Designing an antibody Fv against divalent cation tolerance protein

Target sequence: MIVLVETTASSRDEAERIARLCVERGLAACANIDEVRSIYRWQGEMQEETEFRILLKTARESLDALSALIRTNHSYEEPAILALEVCGGSPSFLAWVKENSRGEGG

Starting heavy and light chains, each numbered sequentially: VH: EVQLVESGGGLVQPGGSLRLSCAASGFTISDYYMHWVRQAPGKGLEWVAYISTRSGLTSYADSVKGRFTISADTSKNTAYLQMNSLRAEDTAVYYCAREKLGKPTGLDYWGQGTLVTVSS VL: DIQMTQSPSSLSASVGDRVTITCRASQSVYLFLAWYQQKPGKAPKLLIYSASKLQSGVPSRFSGSRSGTDFTLTISSLQPEDFATYYCQQSLSLIQTFGQGTKVEIK

Folding the sequences together gives this model.
Amino acid sequence: MIVLVETTASSRDEAERIARLCVERGLAACANIDEVRSIYRWQGEMQEETEFRILLKTARESLDALSALIRTNHSYEEPAILALEVCGGSPSFLAWVKENSRGEGG
Amino acid sequence: EVQLVESGGGLVQPGGSLRLSCAASGFTISDYYMHWVRQAPGKGLEWVAYISTRSGLTSYADSVKGRFTISADTSKNTAYLQMNSLRAEDTAVYYCAREKLGKPTGLDYWGQGTLVTVSS
Amino acid sequence: DIQMTQSPSSLSASVGDRVTITCRASQSVYLFLAWYQQKPGKAPKLLIYSASKLQSGVPSRFSGSRSGTDFTLTISSLQPEDFATYYCQQSLSLIQTFGQGTKVEIK
């Protein structure tokens, strides 16, 4: 099973650093990064800011390790880390994600 | 046969500079993180820095940040540690070691080390 | 930085003894923990990676385990060639750290 893992960072440099780390460690097959406008309430006040979303494609079995890697190396104390199940996709792409995100060496 | 050979160590005065080299053979460094780890005489291991040879991502121990620069030249299959503003506490044997990219591993091969002595 | 605290700092044991060395992380490192053996005058040698996986060529008397932030290296039956200093290393953080080492001496 494949999952999409989403997190956000306050700068492009941090988003790219986290994305590179996750892919290079074999805990995600790939990462997409885009600029987003974040609107939310914090301590009773409306907040609006530019953030950078990282969308990681990974095998379900790597989710815990991937989450630990993101949390430890993220500048936010409590970063958003959300996992979404993938219900389908092209068979060759799903297989490629599995092969490139198992996280375990031989 | 996998080999990592460190060179460039020696005696240097405080405030001086040295450049260490780690020449790899038997594998290509492009598939690895390259690390430097040091050990002061009679002391334990201290991680110094690493570089991803694929992305150029680097990380440094707080004790060397701003003074040391790790780099790699994949065409020469060699990693480097440029050490500036050297202090007595930088005196150590400096090992290079590799870590496989894309798989969770440890530092699975180490060089023999090169001695750096910082003394007036 | 994540501190790695090893205990004991040294120990003496007889051939055949079961030896355990503990490494505690100051915060969770999940499974990103390795163990190394270093003999005098030599470079360290990787024993265990990912907390519990045995490196190729390492005798099966060596094993690693994790309980929360505590990690244990076990030598099930100490051999004369196991005289060495042992180090743990966390690699979850971009700033990696070693424990201070545990010297194992044979009685």
């Amino acid at each position: 099973m494949i999952v999409l893992v989403e997190t956000t960072a306050s700068s492009r440099d941090e988003a790219e650093r986290i994305a590179r780390l996750c892919v290079e460690r074999g805990l995600a097959a790939c990462a997409n990064i885009d600029e987003v406008r974040s609107i939310y309430r914090w301590q009773g006040e409306m907040q609006e800011e530019t953030e950078f979303r990282i969308l990681l494609k990974t095998a379900r079995e790597s989710l815990d390790a991937l989450s630990a890697l993101i949390r430890t190396n993220h500048s936010y104390e409590e970063p958003a880390i959300l996992a979404l199940e993938v219900c389908g996709g092209s068979p060759s792409f799903l297989a490629w994600v599995k092969e490139n995100s198992r996280g375990e060496g031989g | 046969e996998v080999q990592l050979v460190e060179s460039g160590g020696g005696l240097v005065q405080p405030g001086g500079s040295l450049r260490l080299s780690c020449a790899a053979s038997g594998f290509t460094i492009s598939d690895y993180y390259m690390h430097w780890v040091r050990q002061a005489p009679g002391k334990g291991l201290e991680w110094v820095a690493y570089i991803s040879t694929r992305s150029g991502l680097t990380s440094y121990a707080d004790s060397v940040k701003g003074r040391f620069t790790i780099s790699a030249d994949t065409s020469k299959n060699t990693a480097y540690l440029q050490m500036n503003s050297l202090r007595a506490e930088d005196t150590a044997v400096y090992y290079c070691a590799r870590e496989k990219l894309g798989k969770p591993t440890g530092l699975d091969y180490w060089g023999q080390g090169t001695l750096v002595t910082v003394s007036s | 930085d994540i501190q790695m605290t090893q205990s004991p700092s040294s120990l003496s044991a007889s051939v055949g003894d079961r030896v355990t060395i503990t490494c505690r992380a100051s915060q969770s490192v999940y499974l990103f923990l390795a163990w190394y053996q270093q003999k005098p005058g030599k470079a360290p040698k990787l024993l265990i990676y990912s907390a519990s996986k045995l490196q190729s060529g390492v005798p099966s008397r060596f094993s690693g385990s994790r309980s929360g932030t505590d990690f244990t290296l076990t030598i099930s039956s100490l051999q004369p060639e196991d005289f060495a200093t042992y180090y743990c290393q966390q690699s979850l953080s971009l700033i990696q750290t070693f424990g201070q080492g545990t010297k194992v001496e044979i009685k």

All structures and changes in binding described here are computed, not measured.

1. Problem: Would a variant with heavy K to W at position 103, heavy P to I at 104, light L to M at 94 and light Q to G at 96 be preferred over its parent, the best design so far? Solution: No, the parent is predicted to bind far better. In the parent, heavy K103 rests on target G105, light L94 touches target R17, L21 and N73, and heavy P104 and light Q96 graze target R25. The variant has no reliable modelled placement, and no single mutation can be blamed.

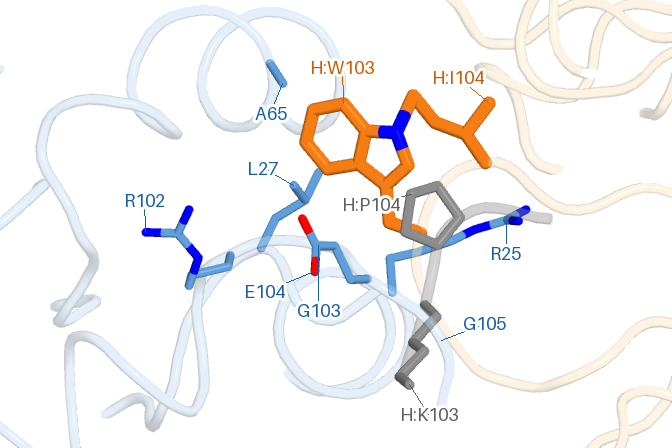
Heavy K to W at 103 and P to I at 104 near target R25, L27 and G103 to G105, with old side chains gray, new ones orange and target residues blue. These views use one predicted model apiece and draw its polar contacts as dashes; the text counts only contacts that most of the models share.

2. Problem: True or false: heavy K to Y at position 103, in CDR-H3, changes binding very little. Solution: False; predicted binding improves greatly. Where lysine lay against target G105, tyrosine packs on target L27, G103 and E104 and forms a backbone hydrogen bond with target R25. Heavy E99 also gains a salt bridge to that arginine and heavy G102 a hydrogen bond, though light S91 loses its own. The broad ring probably seats the loop better than a flexible lysine. This variant becomes the parent.

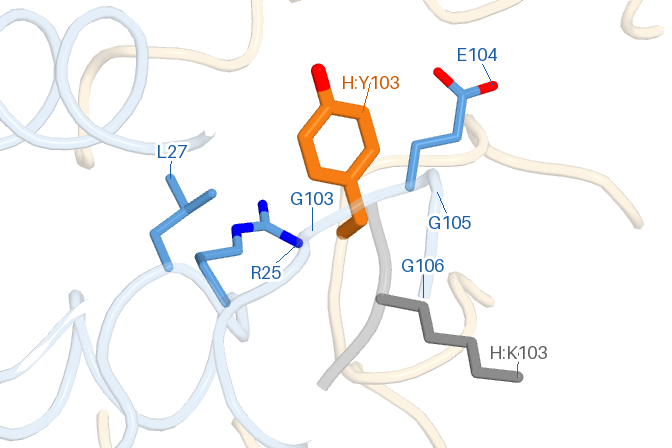
Heavy K to Y at 103, with target R25, L27 and G103 to G106.

3. Problem: Do heavy S to R at position 52, heavy R to L at 54, heavy Y to R at 103 and light L to W at 94 together improve recognition? Solution: No, predicted recognition worsens sharply. The mutations replace heavy S52, which hydrogen-bonds to target E24, its lightly touching neighbour R54, the heavy Y103 ring, and light L94 against target R17 and L21. No dependable complex emerges, so their separate effects are unknown.

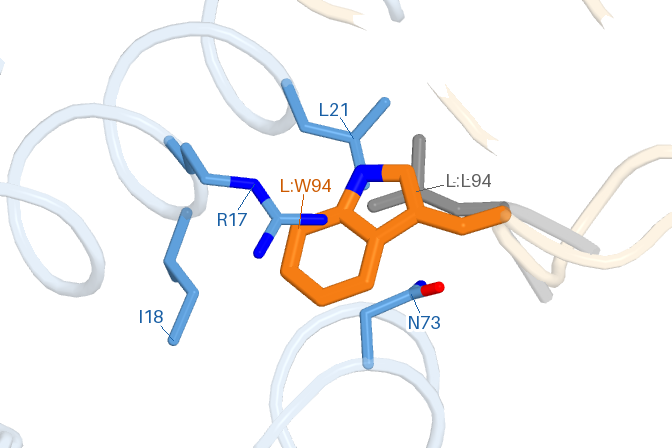
Light L to W at 94, with target R17, I18, L21 and N73.

4. Problem: Does heavy Y to W at position 103 make a weaker binder? Solution: No, predicted binding is about unchanged. Tryptophan keeps tyrosine's contacts and also reaches target A65. Either aromatic ring seems to serve, so tryptophan alone is unlikely to explain variant 1. The parent keeps tyrosine.

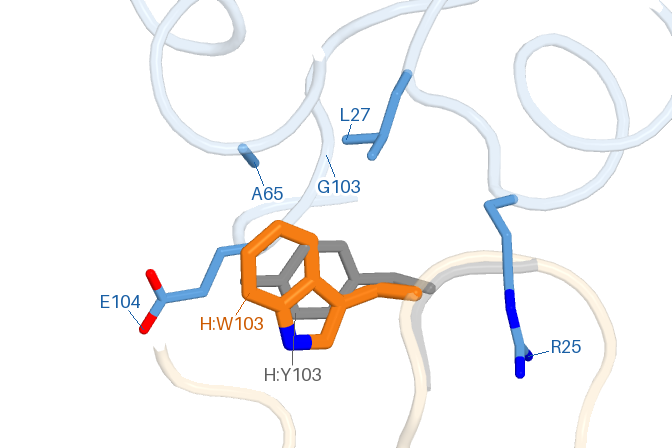
Heavy Y to W at 103, with target R25, L27, A65, G103 and E104.

5. Problem: How does heavy Y to N at position 103 affect recognition? Solution: Predicted recognition suffers badly, and the model cannot place the variant with confidence. Small, polar asparagine presumably cannot cover target L27 and the neighbouring loop as a ring does.

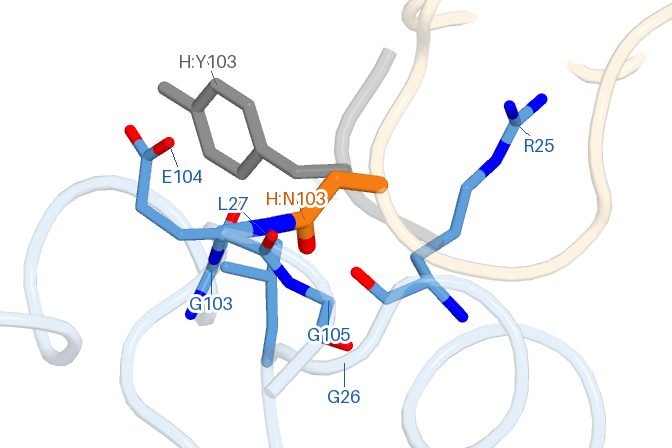
Heavy Y to N at 103, with target R25 to L27 and G103 to G105.

6. Problem: Would heavy G to Y at position 102 be preferred over the parent? Solution: No, the parent is predicted to bind far better. The new tyrosine keeps glycine's backbone bond to target E24 and adds contact with target G26, but loses the bond to target R25. Next door, heavy Y103 lets go of target R25 and L27. The added bulk appears to displace the loop.

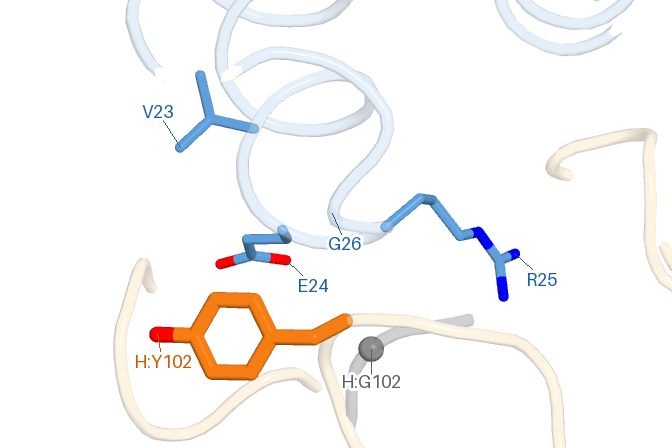
Heavy G to Y at 102, with target V23 to G26.

7. Problem: True or false: light S to H at position 93, in CDR-L3, changes binding very little. Solution: True, by prediction. Serine only brushes target T72 and N73, while histidine packs against T72. That extra contact brings no evident benefit, and serine stays.

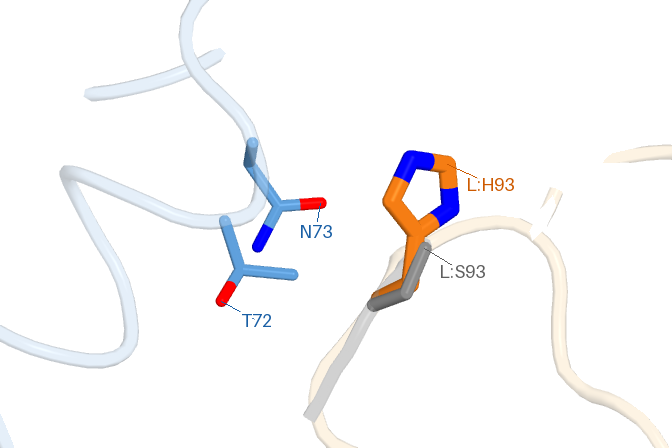
Light S to H at 93, with target T72 and N73.

8. Problem: Does light S to R at position 93 confer improved recognition? Solution: No, predicted recognition is much worse. Arginine packs on target T72 and hydrogen-bonds to its backbone, but heavy G102 loses its bond to target R25 and light L94 its packing on target N73. Since histidine is tolerated, arginine's length or charge may be what unsettles the fit.

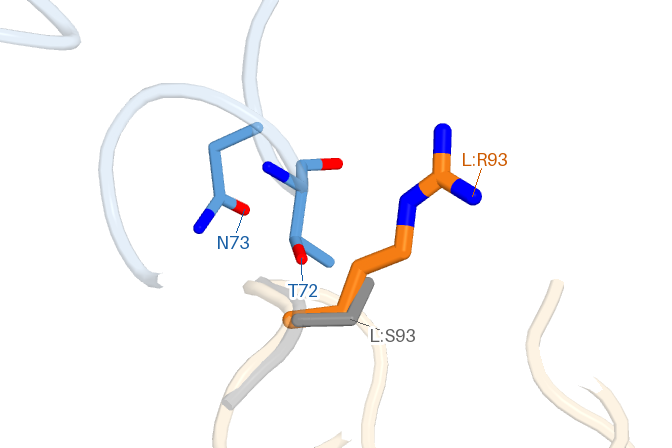
Light S to R at 93, with target T72 and N73.

9. Problem: Does light L to A at position 92 make a weaker binder? Solution: No, it is predicted to make a stronger one. Alanine gives up leucine's packing on target A68 and L69 but keeps target T72 and the backbone bond to target N73. Heavy Y33 gains a hydrogen bond to the target E24 backbone as heavy G102 loses one, and light S28 gains one to target T72. A small repositioning may help, though these trades do not clearly explain the gain. This variant becomes the parent.

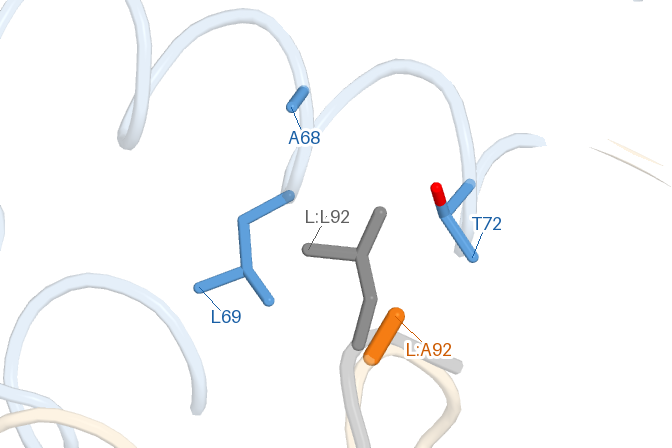
Light L to A at 92, with target A68, L69 and T72.

10. Problem: What does light Q to R at position 96 do to recognition? Solution: Predicted recognition suffers greatly. Neutral glutamine just touches target R25, whereas arginine puts a positive charge beside it. Repulsion is the likely cause, and the newly gained bonds from heavy Y33 and light S28 disappear.

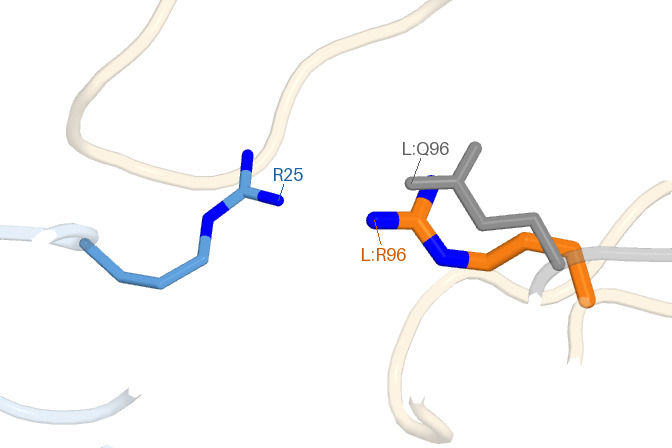
Light Q to R at 96, with target R25.

11. Problem: Would light L to P at position 31, in CDR-L1, be preferred over the parent? Solution: No, the parent is predicted to bind far better. Leucine has no lasting target contact. Proline touches target A65, but light Y30 loses its packing on target D64 and A65. Proline's constrained backbone may reshape the loop at its neighbour's expense.

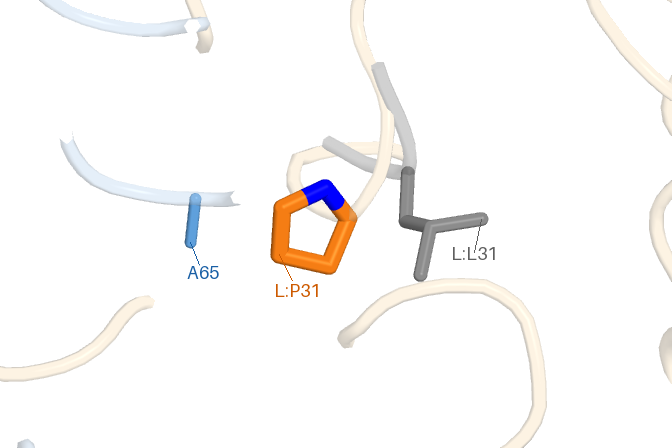
Light L to P at 31, with target A65.

12. Problem: True or false: light F to L at position 32 changes binding very little. Solution: False; predicted binding deteriorates sharply. Phenylalanine packs on target L69, and with leucine no convincing complex forms in the model. Hydrophobicity alone seems insufficient without the ring's size and shape.

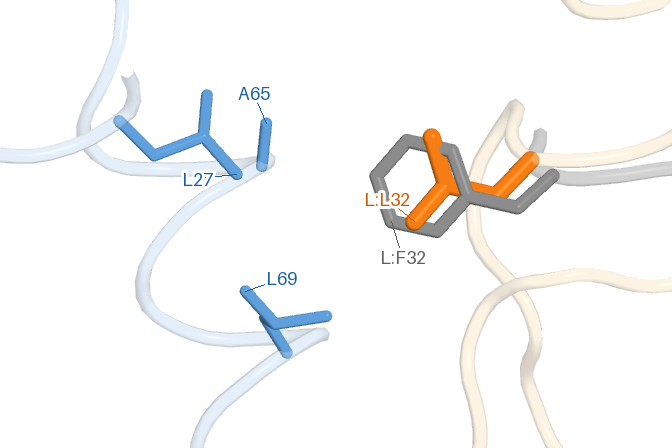
Light F to L at 32, with target L27, A65 and L69.

13. Problem: Do heavy R to S at position 54, heavy T to Y at 105, light A to L at 92 and light L to M at 94 together improve recognition? Solution: Yes, predicted recognition improves. Heavy S54 gives up the salt bridge that arginine makes with target E24 in this parent. Heavy Y105 hydrogen-bonds to the backbone of target G105, which threonine did not reach. Light L92 regains target A68 and L69, and light M94 keeps leucine's contacts. Heavy L57 adds packing on target R17 and L21. This variant cannot show which mutation helps, and all four pass into the new parent.

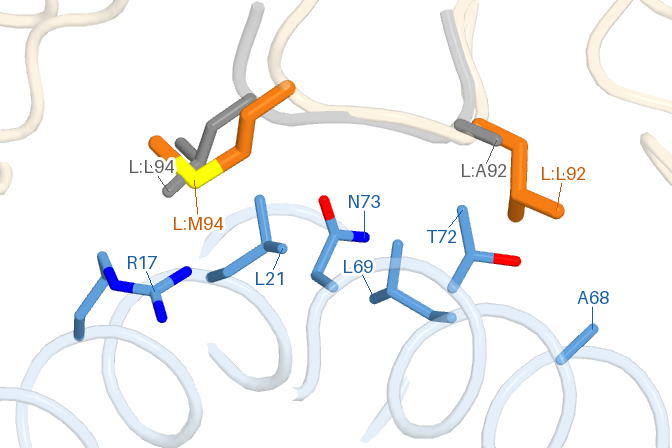
Light A to L at 92 and L to M at 94, with target R17, L21, A68, L69, T72 and N73.

14. Problem: Does light M to L at position 94 make a weaker binder? Solution: Yes, it is predicted to be weaker. Leucine still touches target L21 and N73 but loses methionine's packing on target R17. Unbranched methionine may fit between these residues more easily. This reversal suggests that it contributes to variant 13, and it stays.

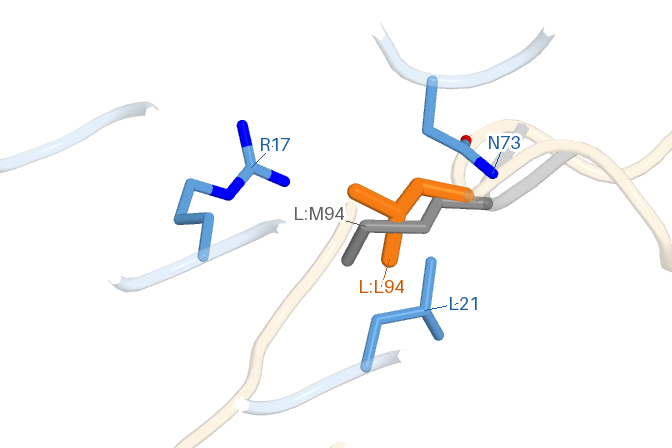
Light M to L at 94, with target R17, L21 and N73.

15. Problem: How does heavy G to N at position 102 affect recognition? Solution: Predicted recognition suffers badly. The backbone bond to target E24 survives, but heavy positions 99, 102 and 103 all lose their bonds to target R25, which turns to heavy Y33 and light S91. With tyrosine also disfavored, the loop probably needs glycine's small size or backbone freedom.

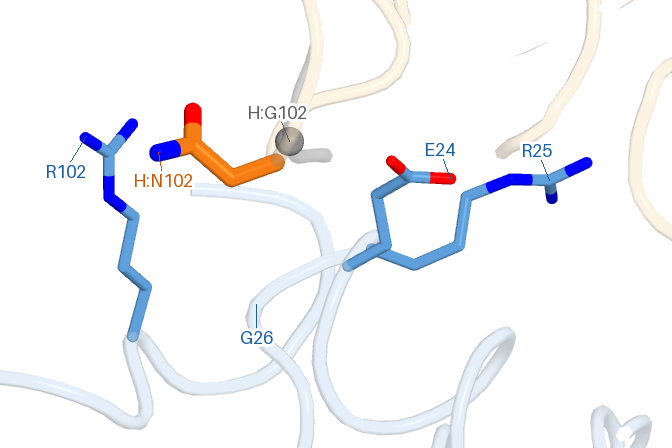
Heavy G to N at 102, with target E24, R25 and G26.

16. Problem: Would heavy S to E at position 55, in CDR-H2, be preferred over the parent? Solution: No, the parent is predicted to bind better. Serine hydrogen-bonds to target E24 through its side chain and backbone. Glutamate still touches E24, but replaces that bonding with a like charge that probably repels it.

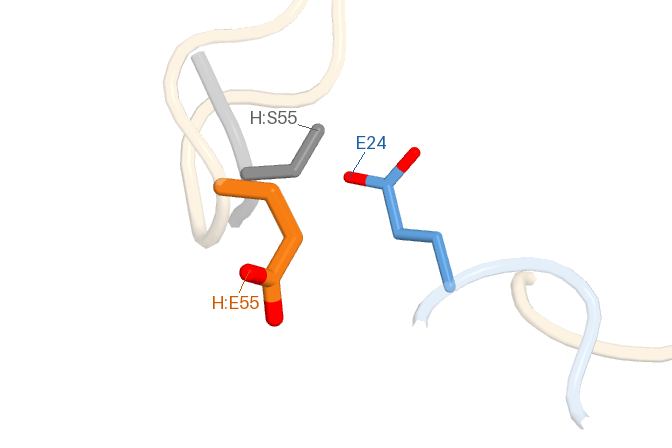
Heavy S to E at 55, with target E24.

17. Problem: True or false: in the present parent, light F to L at position 32 changes binding very little. Solution: False; predicted binding again deteriorates sharply. Here phenylalanine only skims target L27, and leucine skims target R25. Yet heavy E99, G102 and Y103 lose their bonds to that arginine, which pairs instead with heavy Y33 and light S91. The ring may therefore help indirectly, by supporting the arrangement around CDR-H3.

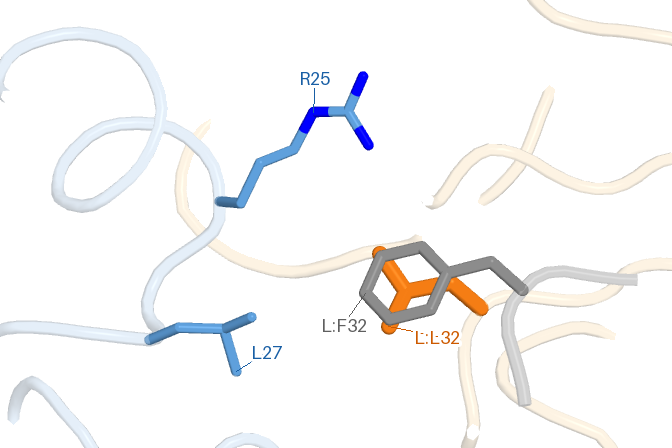
Light F to L at 32, with target R25 and L27.

The best design is variant 13, predicted to bind far better than the start. It carries heavy R to S at 54, K to Y at 103 and T to Y at 105, and light L to M at 94.

Final sequences: VH: EVQLVESGGGLVQPGGSLRLSCAASGFTISDYYMHWVRQAPGKGLEWVAYISTSSGLTSYADSVKGRFTISADTSKNTAYLQMNSLRAEDTAVYYCAREKLGYPYGLDYWGQGTLVTVSS VL: DIQMTQSPSSLSASVGDRVTITCRASQSVYLFLAWYQQKPGKAPKLLIYSASKLQSGVPSRFSGSRSGTDFTLTISSLQPEDFATYYCQQSLSMIQTFGQGTKVEIK

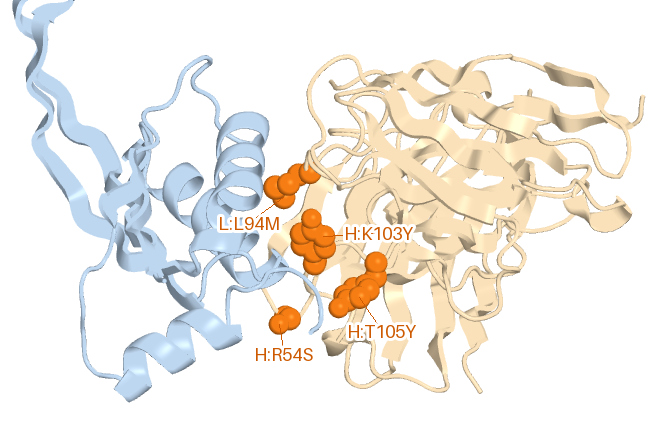
The final complex, with the target pale blue, the binder pale orange and side chains that differ from the start as orange spheres.

The predictions favor a binder built around target E24 and R25. Target E24 takes hydrogen bonds from heavy Y33, S52 and S55, while target R25 pairs with acidic heavy E99 and the backbone of heavy G102 and Y103. Glycine is favored at heavy 102, and a large aromatic ring at heavy 103 to cover target L27.

Around this centre, the predictions favor methionine at light 94, sharing target R17 and L21 with heavy L57, and phenylalanine at light 32. Light Y30 rests on target D64 and A65, light K53 pairs with target E104, and the backbones of light 92 and 94 bond to target N73. Light 92 accepts alanine or leucine, and light 93 serine or histidine.

The predictions argue against like charges beside target E24 or R25, added bulk at heavy 102, a small polar residue at heavy 103, proline at light 31 and arginine at light 93. They give little reward to a new local contact that costs the CDR-H3 loop its hold on target R25.